# A helical minibinder against a MinD/ParA family protein

Target, a MinD/ParA family protein from Alphaproteobacteria: MSSSIAIASGKGGVGKTTIAVNLSLTLRQMGSRVSLMDADFGLANAHILLGINPKKTIRDLLKNGLPLEDIIETGPLGLRFISGGNGLIDILNIEKNSKYQLIRALNPIQKNTDSLIVDIPAGASENSMTFASAVDKLIIVLVSEPTSFMDAYTFIKTAKLDHNIHNFSIVVNMTDNEKEAEKTFTKFRNIVNKFLDANLTFLGGVPRSKKVQNAIIKKLPIVLDKNAELERLAFQRISKKIIKAGENKNNGIRFFSKTNE

Starting design, an 88-residue minibinder: GLREDLKESLEKLEEILKDPTEEKLDKVEDILEEAVERLEREMGSEALRYLYRFLRSARRRYRRARREGKDARGIAQDSAEYIAFALA

Modelled complex:
């Protein structure tokens, strides 16, 4: 049974795209058929981290009617990759139906996909909320910094109050160890729950690592590095917990939904 | 210091929001103004600059909402939330 997972953050610079790429590849290592869609319309694109160069994108599908199979790229370990492309945000902001068309356009990959990972734009924009509302599971990436907490809280509050999303899974990036990551999560959850009745679940921490930084430069994702055991184990723990993560069932347009019609 | 002043502001806002009256809600603008003035003098970190900008905007929006007879409690609630995150 296919599931959809969005990777979100309250602000840029928390490593969201690195998490999305490495989580996708870790799920591939575990035997899951994974499709990764880059819906982060900024300059930092997942294809760079994967070391691939997509020629066709979702933008081409929406503008020119290209078949979905023409825009799917194959990444490491057979990861299926779908690039949003430059200028996609302009299309999505101008035509209100374009977001719906994009979500429906991915329906055909359901037969070949166990997990759809969607890397969504940082922040609580309407585009981010549309994609966050369209998935089964929502992961928020944050770091142990007050500004990351503030922006992550803004995202969660907007999602809960304006879009009826109640379940949030948290990854704490750039930590010293798992115990510190869990302390960071508990601190964040306690503050959030003072003000919101939101369900926050800890998925795990990803260590602060020069190897992760070097992997970005080398364009070879860290989970493919045999010498990066600590980093690989971190992503393995997170991947195993995703299966048990709380789901959201929002009204409206959803990935892989027969009711989108 | 600054942390103690912000903690006091947070506690005052939380007390008002627990049992809001029009008289108590009139005091929220002064609480926000005091926090903004304290931050203006001592905001040395990015997090405190973020809080400062947020509270400046919140104070203006709160004043406008109160003047227009609109419900301003959400703005006070948001302010308390962001002070709490800055103190974490």
């Amino acid at each position: 049974m296919s599931s959809s997972i969005a990777i979100a953050s309250g602000k840029g610079g928390v490593g969201k795209t690195t998490i999305a790429v490495n989580l996708s590849l870790t799920l591939r290592q575990m035997g899951s058929r994974v499709s990764l869609m880059d819906a982060d319309f900024g300059l930092a694109n997942a294809h760079i981290l994967l070391g691939i160069n997509p020629k066709k994108t979702i933008r081409d599908l929406l503008k020119n009617g290209l078949p979905l199979e023409d825009i799917i790229e194959t990444g490491p370990l057979g990861l299926r990759f779908i690039s949003g492309g430059n200028g996609l945000i302009d299309i999505l902001n101008i035509e209100k139906n374009s977001k719906y068309q994009l979500i429906r356009a991915l329906n055909p990959i359901q037969k070949n996909t166990d997990s759809l990972i969607v890397d969504i734009p940082a922040g609580a924009s309407e585009n981010s909320m549309t994609f966050a509302s369209a998935v089964d599971k929502l992961i928020i990436v944050l770091v142990s910094e007050p500004t990351s907490f503030m922006d992550a809280y803004t995202f969660i509050k907007t999602a809960k109050l304006d879009h009826n999303i109640h379940n949030f899974s948290i990854v704490v990036n750039m930590t010293d160890n798992e115990k510190e990551a869990e302390k960071t999560f508990t601190k964040f959850r306690n503050i959030v729950n003072k003000f919101l009745d939101a369900n926050l679940t800890f998925l795990g921490g990803v260590p602060r690592s020069k190897k992760v930084q070097n992997a970005i430069i080398k364009k070879l994702p860290i989970v493919l590095d045999k010498n990066a055991e600590l980093e690989r184990l971190a992503f393995q723990r997170i991947s195993k917990k995703i299966i048990k993560a709380g789901e959201n069932k929002n009204n409206g347009i959803r990935f892989f939904s027969k009711t989108n019609e | 210091g600054l942390r103690e002043d912000l903690k006091e502001s947070l506690e005052k806002l939380e007390e008002i929001l627990k049992d809001p009256t029009e008289e108590k809600l009139d005091k929220v603008e002064d609480i926000l103004e005091e926090a903004v003035e304290r931050l203006e003098r001592e905001m040395g970190s990015e997090a405190l600059r973020y809080l400062y900008r947020f509270l400046r905007s919140a104070r203006r929006r709160y004043r406008r909402a109160r003047r227009e007879g609109k419900d301003a409690r959400g703005i006070a609630q948001d302010s308390a939330e962001y002070i709490a995150f800055a103190l974490a």

All structures and binding outcomes described here were predicted computationally, not measured.

The site was a largely helical stretch of the target with a hydrophobic core formed by F149, M150, Y153, F188, I191 and F195. P146, T147 and D151 lay along one edge, and K157, K187 and K194 lined the rim. Throughout, positions up to 88 belong to the binder and higher numbers to the target.

In the starting design, helix 4 placed F85 against the core, with Y82 on M150 and A84 on F195, while D78 and E81 formed salt bridges with K157. Helix 3 met the edge through A47 and Y50, and E14 on helix 1 paired with K194. This served as the first working design.

## The polar rim

D78F with A88R was predicted to impair binding. D78 had paired with K157, and the backbone of the terminal A88 had hydrogen-bonded to K187. The variant could not be placed reliably on the target, but phenylalanine cannot keep a salt bridge, and arginine may have been repelled by the rim lysines.

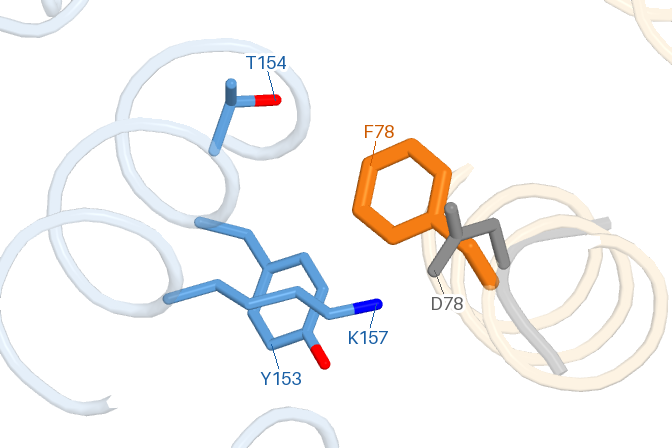
D78F overlaid on the earlier pose near target Y153, T154 and K157, with the old side chain gray, the new one orange and target residues blue. In every panel, a dashed line is a polar contact in that particular model; a bond that most other predictions lack is treated as absent in the text.

The combination of E14Q, Y50F and Y82F also impaired predicted binding. It removed the charge that paired with K194 and the tyrosine hydroxyls that bonded to D151 and T154. No dependable structure emerged, though the result suggested that at least one of these polar groups mattered.

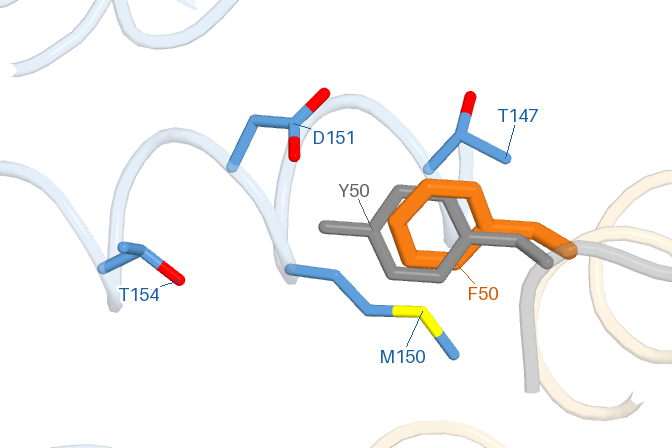
Y50F beside target T147, M150, D151 and T154.

A variant carrying E14S, A47R and A88T was expected to impair binding. Its contacts were uncertain. Serine could not preserve the salt bridge to K194, and arginine may have been too large where A47 had rested on P146.

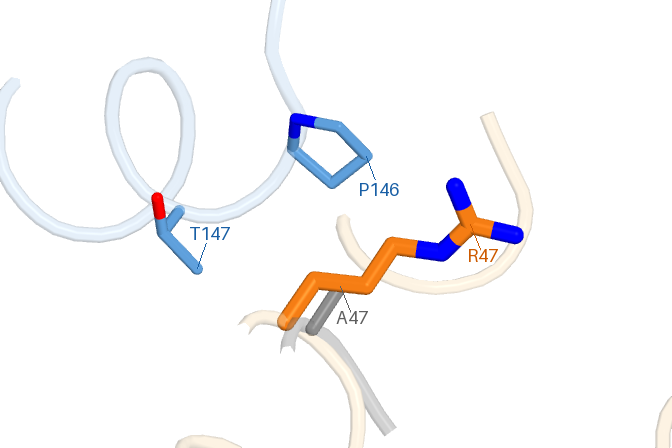
A47R beside target P146 and T147.

## Helix 4 and the hydrophobic core

E14K, A47S and A84F together left predicted binding about the same. K14 lost the salt bridge, S47 stayed against P146, and F84 reached beyond F195 to I191 and K194. The broader packing may have offset the lost charge pair, or neither change may have mattered much. The mutations were not kept.

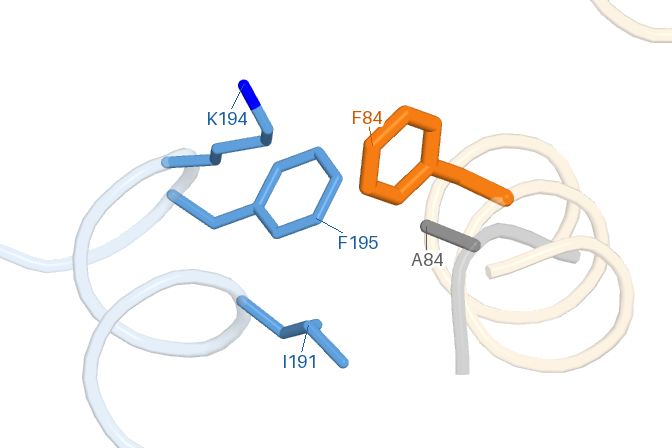
A84F beside target I191, K194 and F195.

Pairing E81W with A84G was predicted to impair binding. Besides its salt bridge, E81 had hydrogen-bonded to Y153 and lain against Y153 and F195. The new binding mode was unresolved, but tryptophan removed the charge, while glycine gave up the methyl group on F195 and may have loosened the helix.

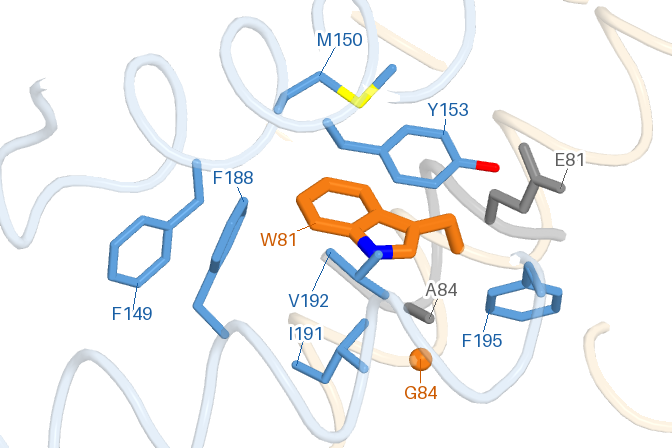
E81W and A84G with target F149, M150, Y153, F188, I191, V192 and F195.

Modelled binding was likewise impaired by E81R with F85V. No trustworthy complex was obtained. Arginine would bring a like charge toward K157, and valine is probably too short to cover the core as the F85 ring had. The starting sequence remained the working design.

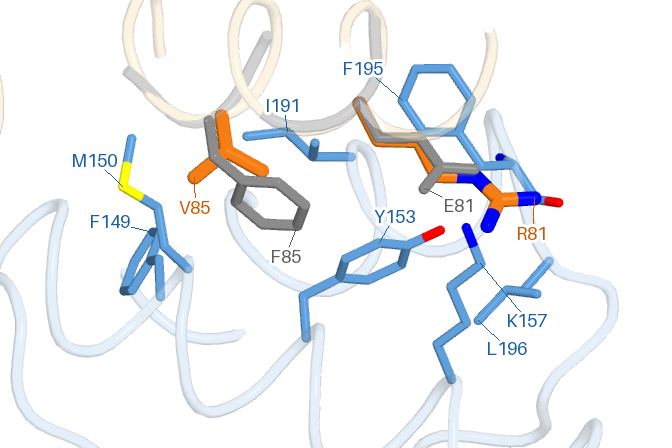
F85V and E81R overlaid on the earlier pose, with target residues including F149, M150, Y153 and K157.

## Helix 3 and the surface around target M150

R41K, G44D and Y50Q were predicted to improve binding and entered the working design. Position 41 on helix 2 and loop position 44 made no lasting target contact before or after. Q50 kept the tyrosine's hydrogen bond to D151 and its contact with M150, but no longer packed against T147 or D151, and A88 gained contact with F149. A slimmer polar side chain may have let the binder settle more favorably, although its effect was not isolated.

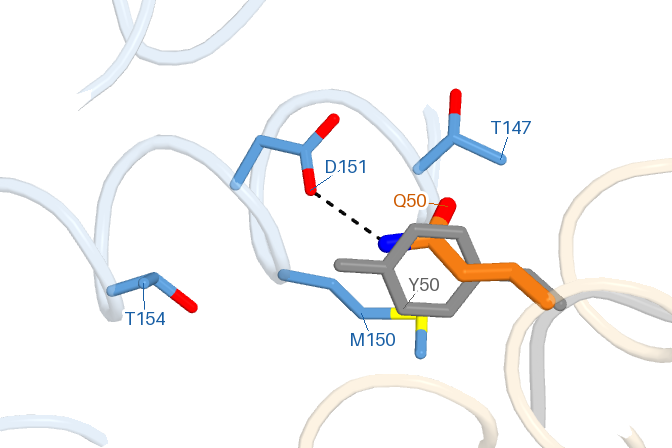
Y50Q beside target T147, M150, D151 and T154.

Adding Q50N, L51Y and F85Y sharply impaired predicted binding. The variant had no well-defined placement. Asparagine may have fallen short of D151, tyrosine added bulk where L51 had only grazed M150, and Y85 would bring a hydroxyl into a mostly nonpolar patch.

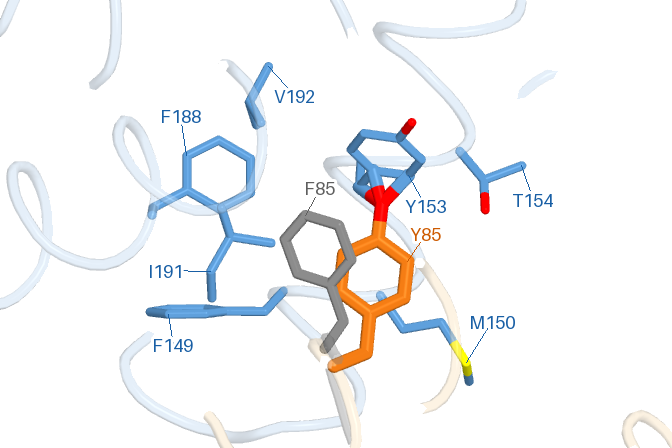
F85Y with target residues including F149, M150, Y153, F188 and I191.

K27E with F54L improved computed binding, and both were carried forward. Position 27 on helix 2 stayed out of the interface. On helix 3, L54 brushed M150 where F54 had made no stable contact, while Y82 lost its packing on that methionine. These small shifts did not explain the gain.

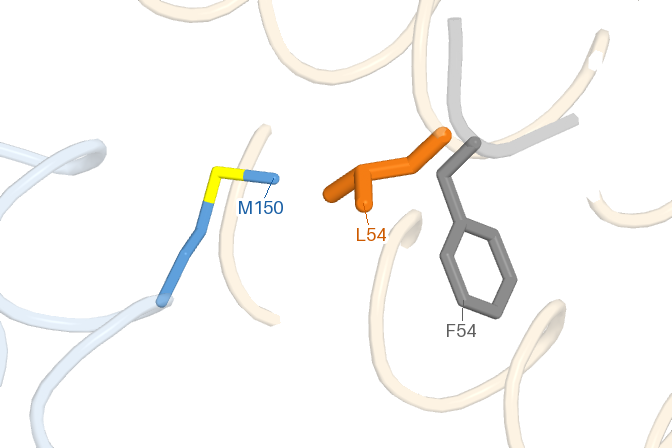
F54L beside target M150.

## Helix 4 along target Y153 and F195

E14I, Q77V and A84W were predicted to impair binding severely. E14 had paired with K194, Q77 had skimmed F195, and A84 had packed against it. The new contacts could not be established. Because an earlier variant had tolerated phenylalanine at 84 along with the loss of E14, the cause may have been tryptophan's greater bulk or the β-branched isoleucine and valine, which suit helices less well.

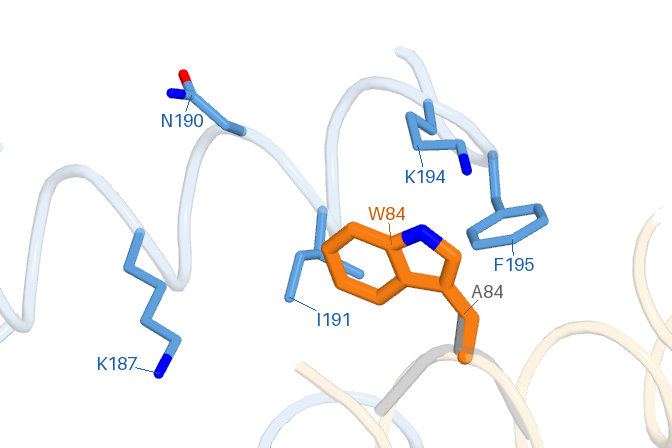
A84W overlaid on the earlier pose near target K187, N190, I191, K194 and F195.

Q77W, E81Q and F85L together also greatly impaired modelled binding. No reliable arrangement was found. Glutamine lacks the charge that paired with K157, leucine offers the core less surface than phenylalanine, and tryptophan near F195 evidently did not compensate.

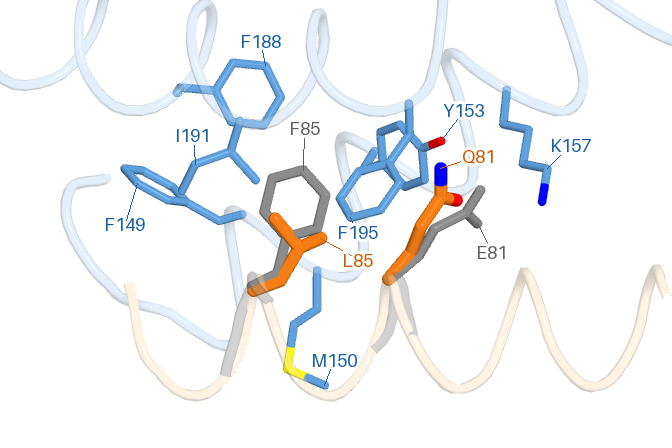
F85L and E81Q overlaid on the earlier pose, with target residues including F149, Y153, K157 and F188.

With L51A, D78E and F85M, predicted binding was again strongly impaired. A51 still grazed M150, but E78 lost the salt bridge to K157 despite keeping its charge. M85 retained F149, M150, Y153 and I191 while losing F188 and V192, and binder A86 came away from M150. Preserving charge or hydrophobicity was apparently insufficient without the matching length and shape.

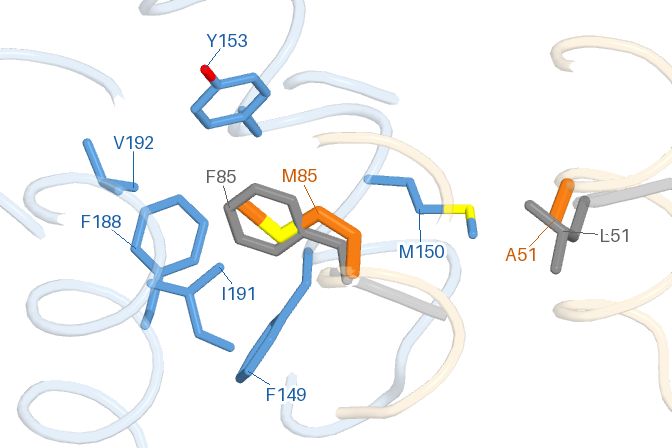
F85M and L51A with target F149, M150, Y153, F188, I191 and V192.

## The edge at target P146 and the surrounding binder scaffold

E14K, A47S and A88H were predicted to impair binding. S47 gained hydrogen bonds to E145 and T147, H88 lay on I191 instead of F149, and L51 and Y82 packed against M150. However, the K194 salt bridge disappeared, E46 left T147, and Q50 lost both its M150 contact and its bond to D151. The losses seemed to outweigh the gains.

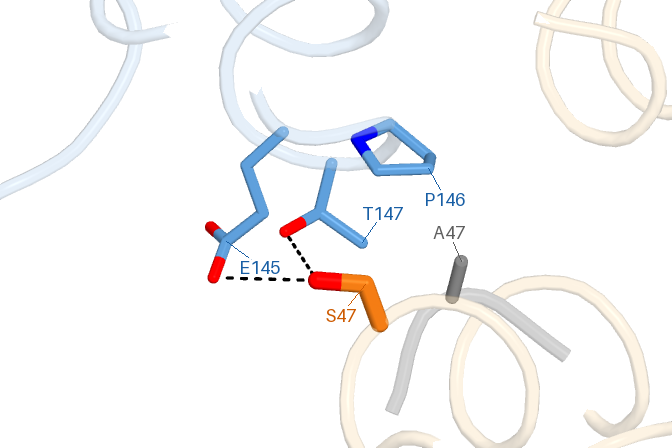
A47S beside target E145, P146 and T147.

The variant with S45T, L51A and Y62H improved predicted binding and became the working design. Loop position 45 and helix 3 position 62 had no consistent target contact, and position 51 exchanged a glancing contact with M150 for one with P146. Q50 left M150, packed against P146, and hydrogen-bonded to E145 and the T147 backbone, while E46 and A47 lost their contacts at this edge. The smaller A51 may have allowed helix 3 to shift, although L51A had also appeared in a strongly impaired variant and could not be credited alone.

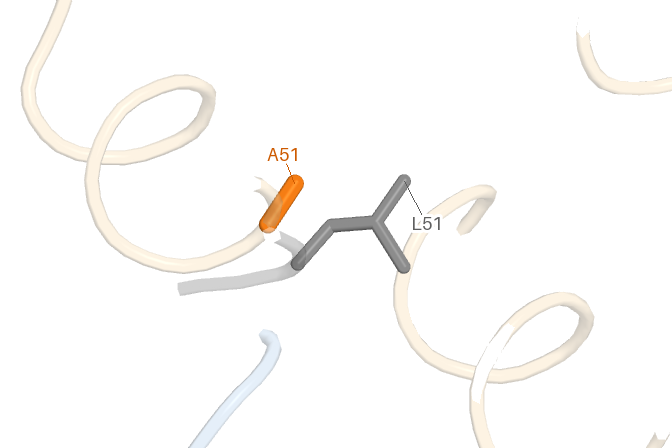
L51A with the old binder overlaid on the new pose and no target residue near enough to be drawn.

S9A, S57E and I83M were predicted to improve binding and were retained. These positions, on helices 1, 3 and 4, made no persistent target contact before or after, so contacts offered no explanation. An effect on the binder's own fold was possible, since alanine favors helices more than serine does.

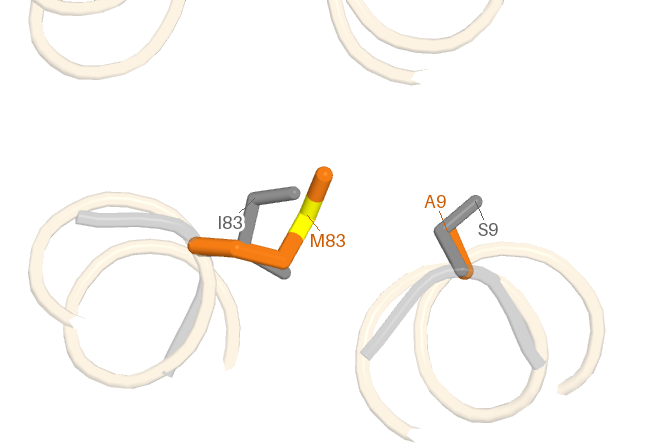
S9A and I83M, with no target residue near enough to be drawn.

## The complete interface

The best design overall was: GLREDLKEALEKLEEILKDPTEEKLDEVEDILEEAVERLEKEMDTEALRQAYRLLREARRRHRRARREGKDARGIAQDSAEYMAFALA

It carried S9A, K27E, R41K, G44D, S45T, Y50Q, L51A, F54L, S57E, Y62H and I83M. Together these were predicted to improve binding greatly over the start, and the interface was modelled with confidence.

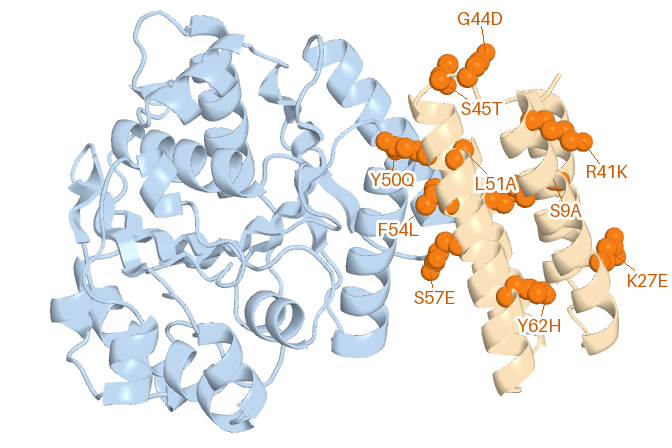
The final complex, with the target pale blue, the binder pale orange and side chains that differ from the start as orange spheres.

The predictions favored phenylalanine at binder position 85, set against target F149, M150, Y153, F188 and I191, and glutamate at 81, engaging Y153 and K157. Every variant that replaced either had impaired predicted binding, as did those replacing D78, though always alongside other mutations. Around this center, the best design placed A80 and A84 on F195, A88 on F149 and Y82 on M150. E14 paired with K194, a contact that one variant lost without net cost.

On helix 3, the predictions favored smaller side chains than those at the start: glutamine at 50 to hydrogen-bond with E145 and T147, alanine at 51, and leucine at 54, which ended up against P146, T147 and M150. They disfavored combinations that reshaped F85, removed the acids facing K157, put phenylalanine or asparagine at 50, or introduced tryptophan or arginine at the interface. Most retained mutations lay outside the interface, suggesting that the scaffold presenting these side chains also deserves attention.